# Substitutions in a minibinder against a halobacterial HEAT repeat protein

The target is a HEAT repeat domain-containing protein from Halobacteria.

Target sequence: MSTPFQTAVKSAVHHTTRREAIERLAERDEHRHLALLVQMGGLRGEFRRQALECLNDRNANAELEELAEDTTLEPSLQRRATDLV

Starting binder sequence: SLREWVEALYEVLVLMIKEAGFTPQRVLNLANANVNLMVDKAKPSEFEEIVSLFEEIIEAGKKEPELDKKERKVLVEVLKKALKHLKKEIKEKQ

Every structure and outcome below is a prediction from computed models of the two proteins together, and none has been measured.

1. E11R, L30I and N34G together rank far worse than the starting design, which remains the running best. Originally, E11 on the binder's first helix hydrogen bonds to target H33, while on its second helix L30 rests against target Q39 and N34 hydrogen bonds to it. The candidate cannot be placed reliably on the target, so its contacts are unknown and no single substitution can be blamed.

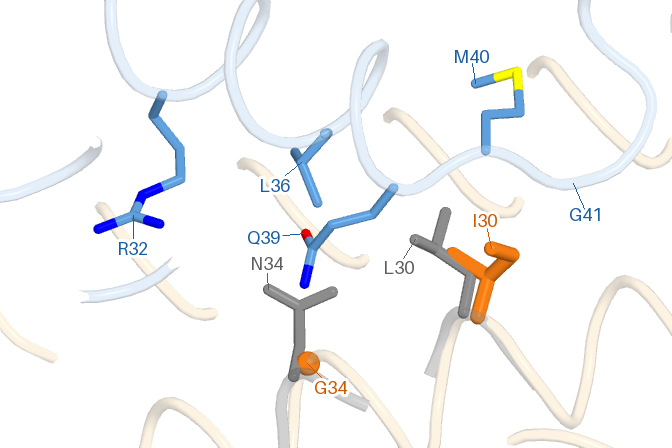
L30I and N34G overlaid on the earlier design's pose, with old side chains in gray, new ones in orange and target residues, including L36, Q39 and M40, in blue. Here and below, any dashes link polar atoms that lie close in one sampled model; the text goes by what most predictions agree on, which may be fewer bonds.

2. Combining E19Y, A20G and D40K gives a candidate that ranks far better. In the binder's loop, Y19 keeps the glutamate's contact with target K10 but not those with V9 and S11, and G20 now grazes target S11. On the second helix, D40 sits close to the like charge of target E69, whereas K40 packs against that residue. Relief of repulsion is a plausible contributor, though the effects are not separated. All three substitutions carry forward.

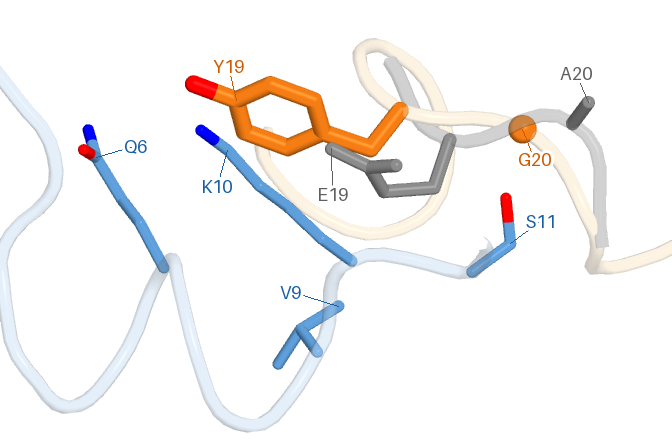
E19Y and A20G beside target Q6, V9, K10 and S11.

3. A8I, Y19S and L37V are predicted to be harmless as a set, ranking about level with the running best. The larger I8 on the first helix makes fuller contact with target R32 and H33. However, S19 loses target K10, V37 keeps target E66 but loses D70, and binder E11 gives up its hydrogen bond to target H33. Gains and losses may cancel, and the set is not kept.

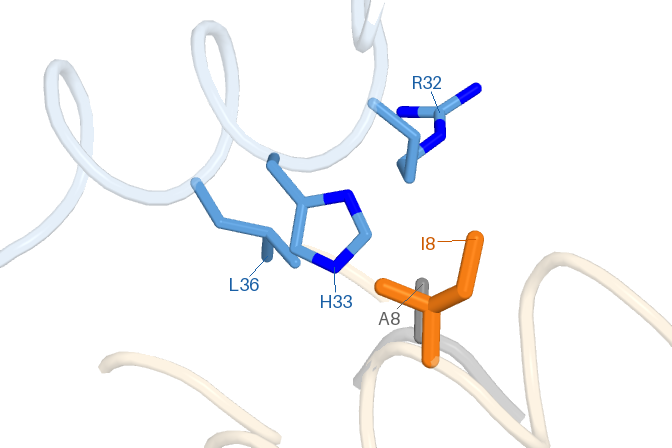
A8I with target R32, H33 and L36.

4. L37H on its own ranks worse and is dropped. Like leucine, the histidine lies against target E66 and D70, and it even adds a hydrogen bond to D70. Nearby, though, binder K40 loses contact with target E69. The new bond may not repay that loss or the cost of drawing a polar ring out of water.

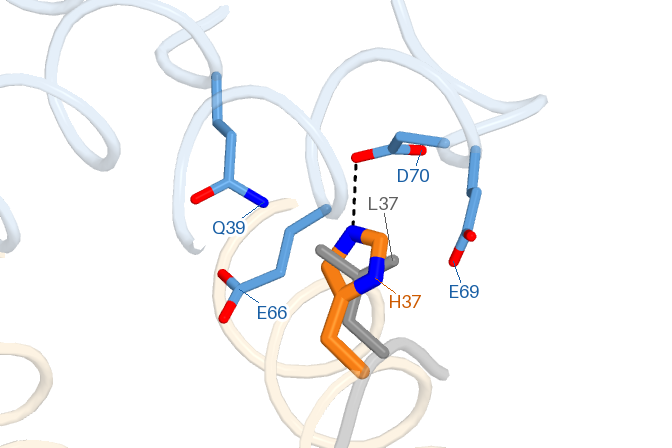
L37H among target E66, E69 and D70.

5. The candidate with A8L, F22Q and R26H ranks far worse. Local contacts hardly explain why: L8 settles against target R32, H33 and L36, Q22 keeps target M40 and G42 while adding a hydrogen bond to the G42 backbone, and H26 still meets target G41 and G42. Losses elsewhere may matter, since binder W5 parts from target E66 and binder E11 from target F5 and H33. None of the three is retained.

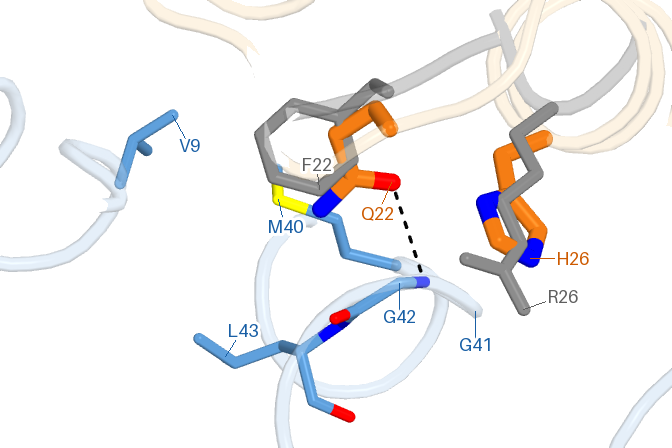
F22Q and R26H near target M40, G41 and G42.

6. W5S, A33Y and K41E are jointly predicted to be very harmful, and the running best stands. No dependable binding geometry emerges, so only the old contacts offer clues. Serine removes the ring lying against target R32 and E66, tyrosine adds bulk where alanine just brushes target Q39, D70 and T72, and glutamate replaces a lysine next to the acidic target E66. Any of these could contribute.

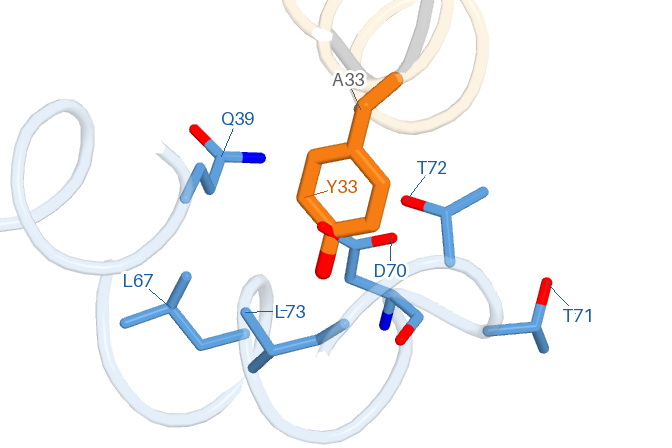
A33Y overlaid on the earlier design's pose, near target Q39, D70 and T72.

7. With L30N alone, the design ranks far worse. Leucine's packing against target Q39 gives way to a hydrogen bond with that residue's backbone. This suggests that nonpolar coverage is worth more here than an extra polar link, and the binder keeps L30.

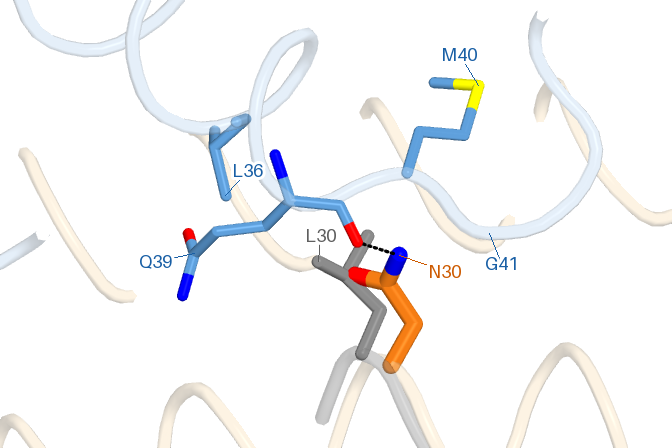
L30N facing target L36, Q39 and M40.

8. L9M, M16A and F22W rank far worse in combination and are discarded. Binder position 9 only skims target L36 with either side chain, and W22 meets target M40 and G42 as phenylalanine does. The clearest change is on the first helix, where A16 cannot reach target M40 as methionine does. That loss is a reasonable suspect, but it is not isolated, and binder R26 also loses target G41.

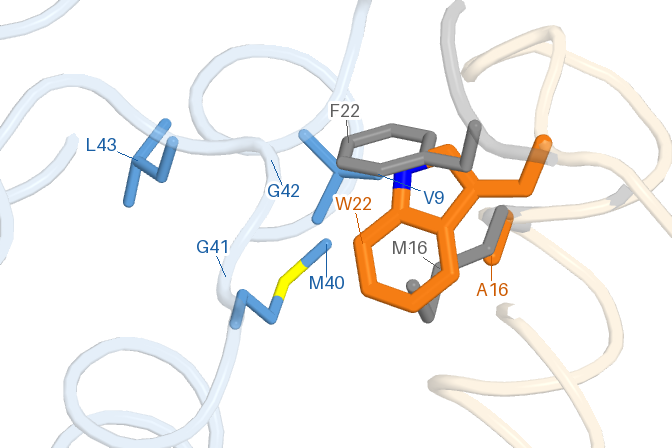
F22W and M16A around target V9, M40 and G42.

9. The single substitution W5E is predicted to be very harmful. Tryptophan, near the start of the binder's first helix, spans target R32 and E66. Glutamate still reaches R32, but it stops packing on E66 and puts a negative charge beside it. Losing the broad ring and adding repulsion probably both count, and W5 stays.

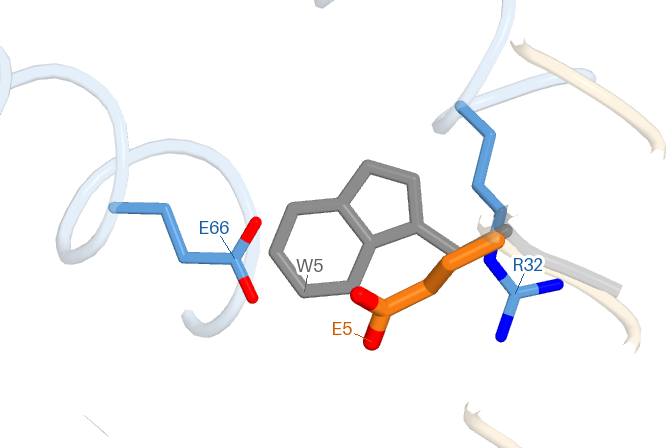
W5E next to target R32 and E66.

10. F22I ranks about the same as the running best and is not adopted. The phenylalanine in the binder's loop leans on target M40 and G42, whereas isoleucine makes only glancing contact with target M40 and G41. The aromatic packing here apparently brings little net benefit.

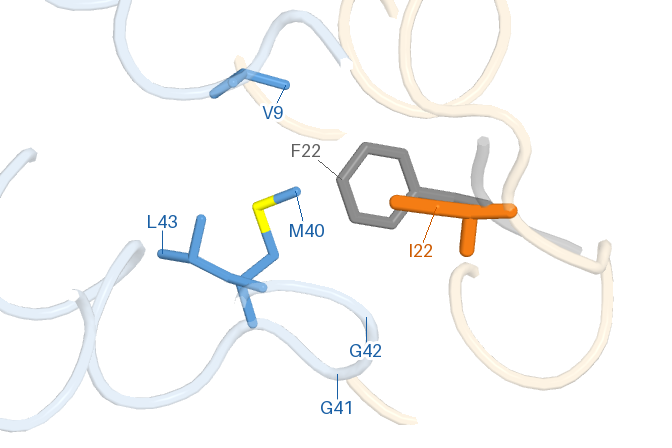
F22I alongside target M40, G41 and G42.

11. Making the L30S substitution leaves the candidate ranking far worse, so leucine remains. The short, polar serine loses target Q39 and finds no lasting partner. Taken with L30N, this points to a need for a sizeable hydrophobic side chain at this spot on the second helix.

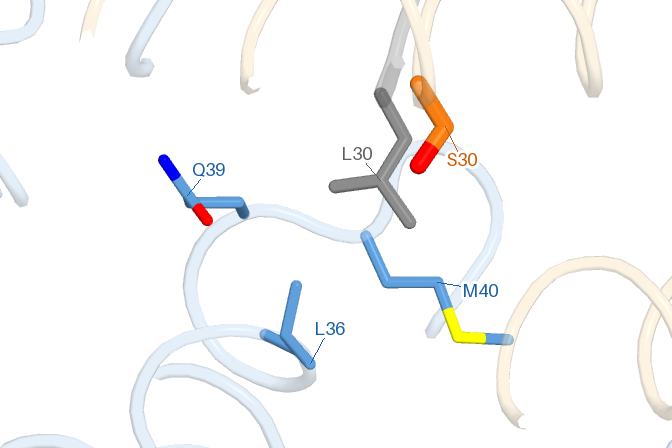
L30S with target L36, Q39 and M40.

12. R26Q is predicted to be harmless but brings no clear gain, so the running best is unchanged. Arginine, early in the second helix, covers target G41 and G42, and glutamine keeps only G41. Binder K40 meanwhile gains a hydrogen bond to the backbone of target E69. A positive charge at binder position 26 seems dispensable.

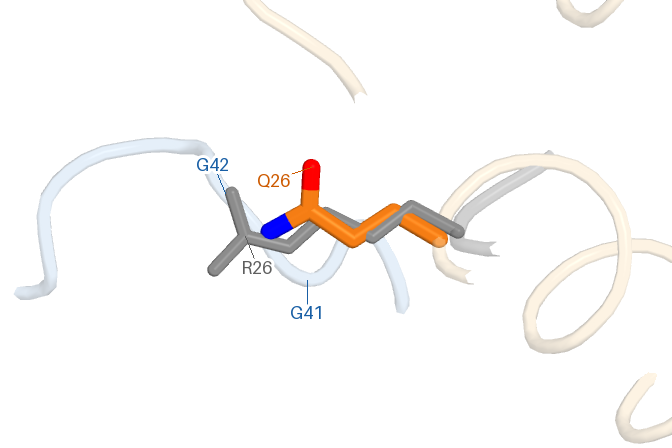
R26Q beside target G41 and G42.

13. N34Q ranks far worse and is not carried forward. Glutamine preserves asparagine's hydrogen bond to target Q39 and adds contact with target L36, while binder K41 gains a salt bridge to target E69. These contacts do not account for the drop. One possibility is that the extra methylene fits poorly in a space suited to the shorter amide.

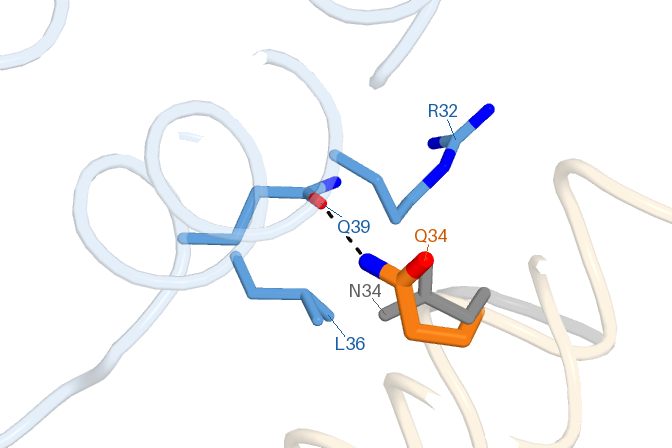
N34Q near target R32, L36 and Q39.

14. L37A is predicted to be harmful, and leucine is retained. Alanine is too short to maintain the packing against target E66 and D70. Since histidine also ranks worse, while valine is tolerated in a combination, the position seems to favor a medium-sized nonpolar group, perhaps lying along the carbon portions of those acidic residues.

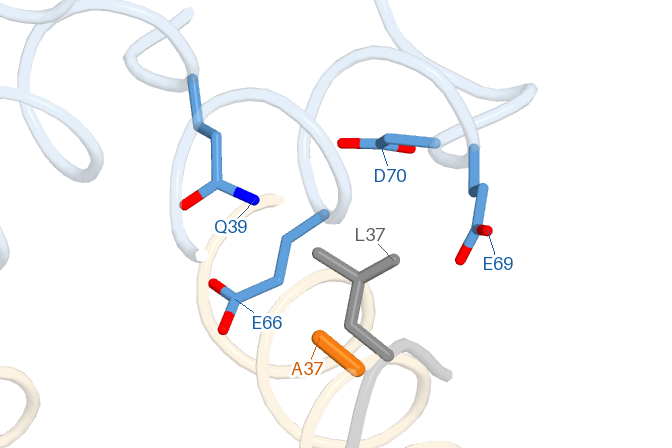
L37A opposite target E66, E69 and D70.

15. F22A ranks better and becomes part of the running best. Alanine gives up the ring's contacts with target M40 and G42 and forms no persistent new ones, so the contacts leave the gain unexplained. A small residue may let the binder's loop settle more easily, which would fit the level result for isoleucine and the poor combinations containing glutamine or tryptophan.

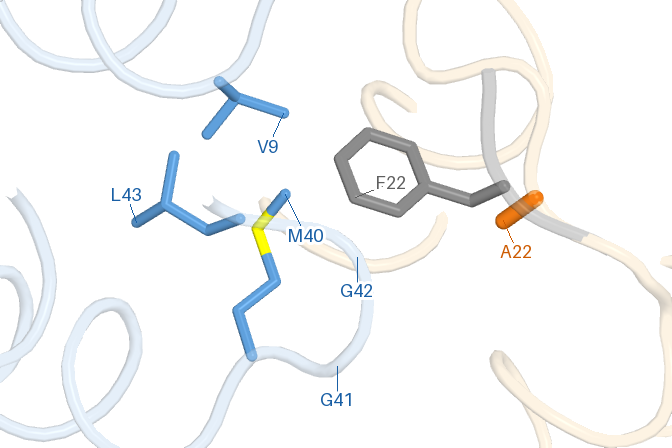
F22A by target M40, G41 and G42.

16. The M16G candidate ranks far worse and is set aside. Methionine's contact with target M40 disappears with nothing in its place, and glycine may also destabilize the binder's first helix. The earlier combination containing helix-friendly M16A loses the same contact, which hints that the packing itself matters.

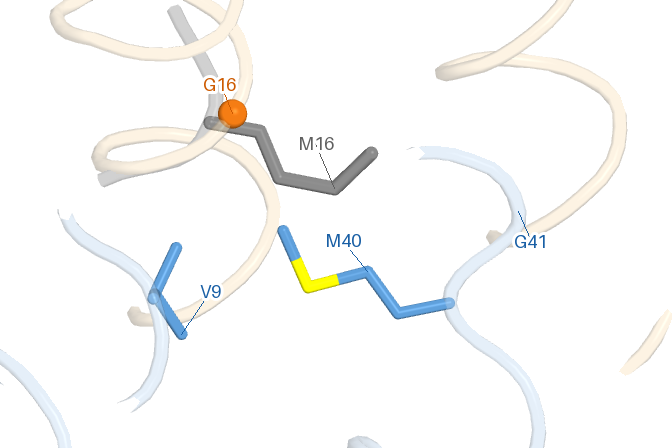
M16G across from target V9, M40 and G41.

17. V12A is predicted to be helpful and is kept. Valine on the first helix touches target F5 and L36. Alanine holds on to F5 alone, while binder L30 now reaches target L36. The smaller side chain may allow a closer fit, and alanine generally suits a helix better than a beta-branched residue does.

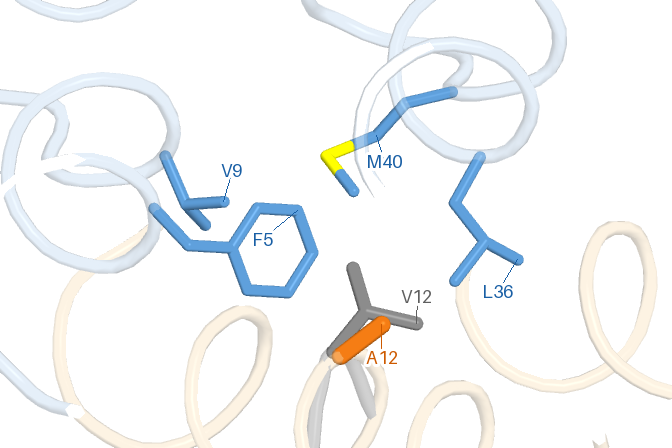
V12A amid target F5, V9, L36 and M40.

The best design overall is candidate 17, which carries V12A, E19Y, A20G, F22A and D40K. It ranks far better than the start, and its interface is modeled with confidence.

Final binder sequence: SLREWVEALYEALVLMIKYGGATPQRVLNLANANVNLMVKKAKPSEFEEIVSLFEEIIEAGKKEPELDKKERKVLVEVLKKALKHLKKEIKEKQ

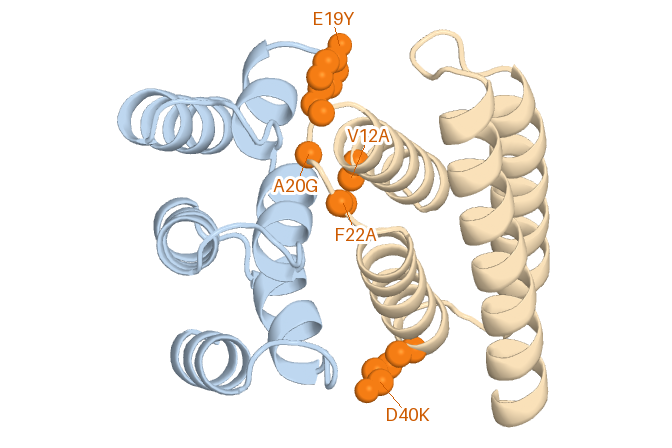
The whole final complex, with the target in pale blue, the binder in pale orange and side chains that differ from the start as orange spheres.

Against this target, the predictions favor substantial hydrophobic side chains at four binder positions: W5 across target R32 and E66, M16 on target M40, L30 on target L36 and Q39, and L37 along target E66 and D70. They also favor the short amide of binder N34 as the hydrogen-bonding partner for target Q39. Binder E11, L15 and K41 help complete the modeled interface, against target H33, F5 and E66 respectively, but none is tested alone.

Alanine is preferred at binder positions 12 and 22, and position 26 accepts arginine or glutamine. Binder Y19 and G20 in the loop and K40 opposite target E69 are favored as a group.

The predictions argue against acidic binder residues facing target E66 or E69, polar replacements for binder L30 or L37, stripping back binder M16 or L37, and lengthening binder N34. An added hydrogen bond is not enough to recommend a substitution, since L30N and L37H each gain one and still rank worse.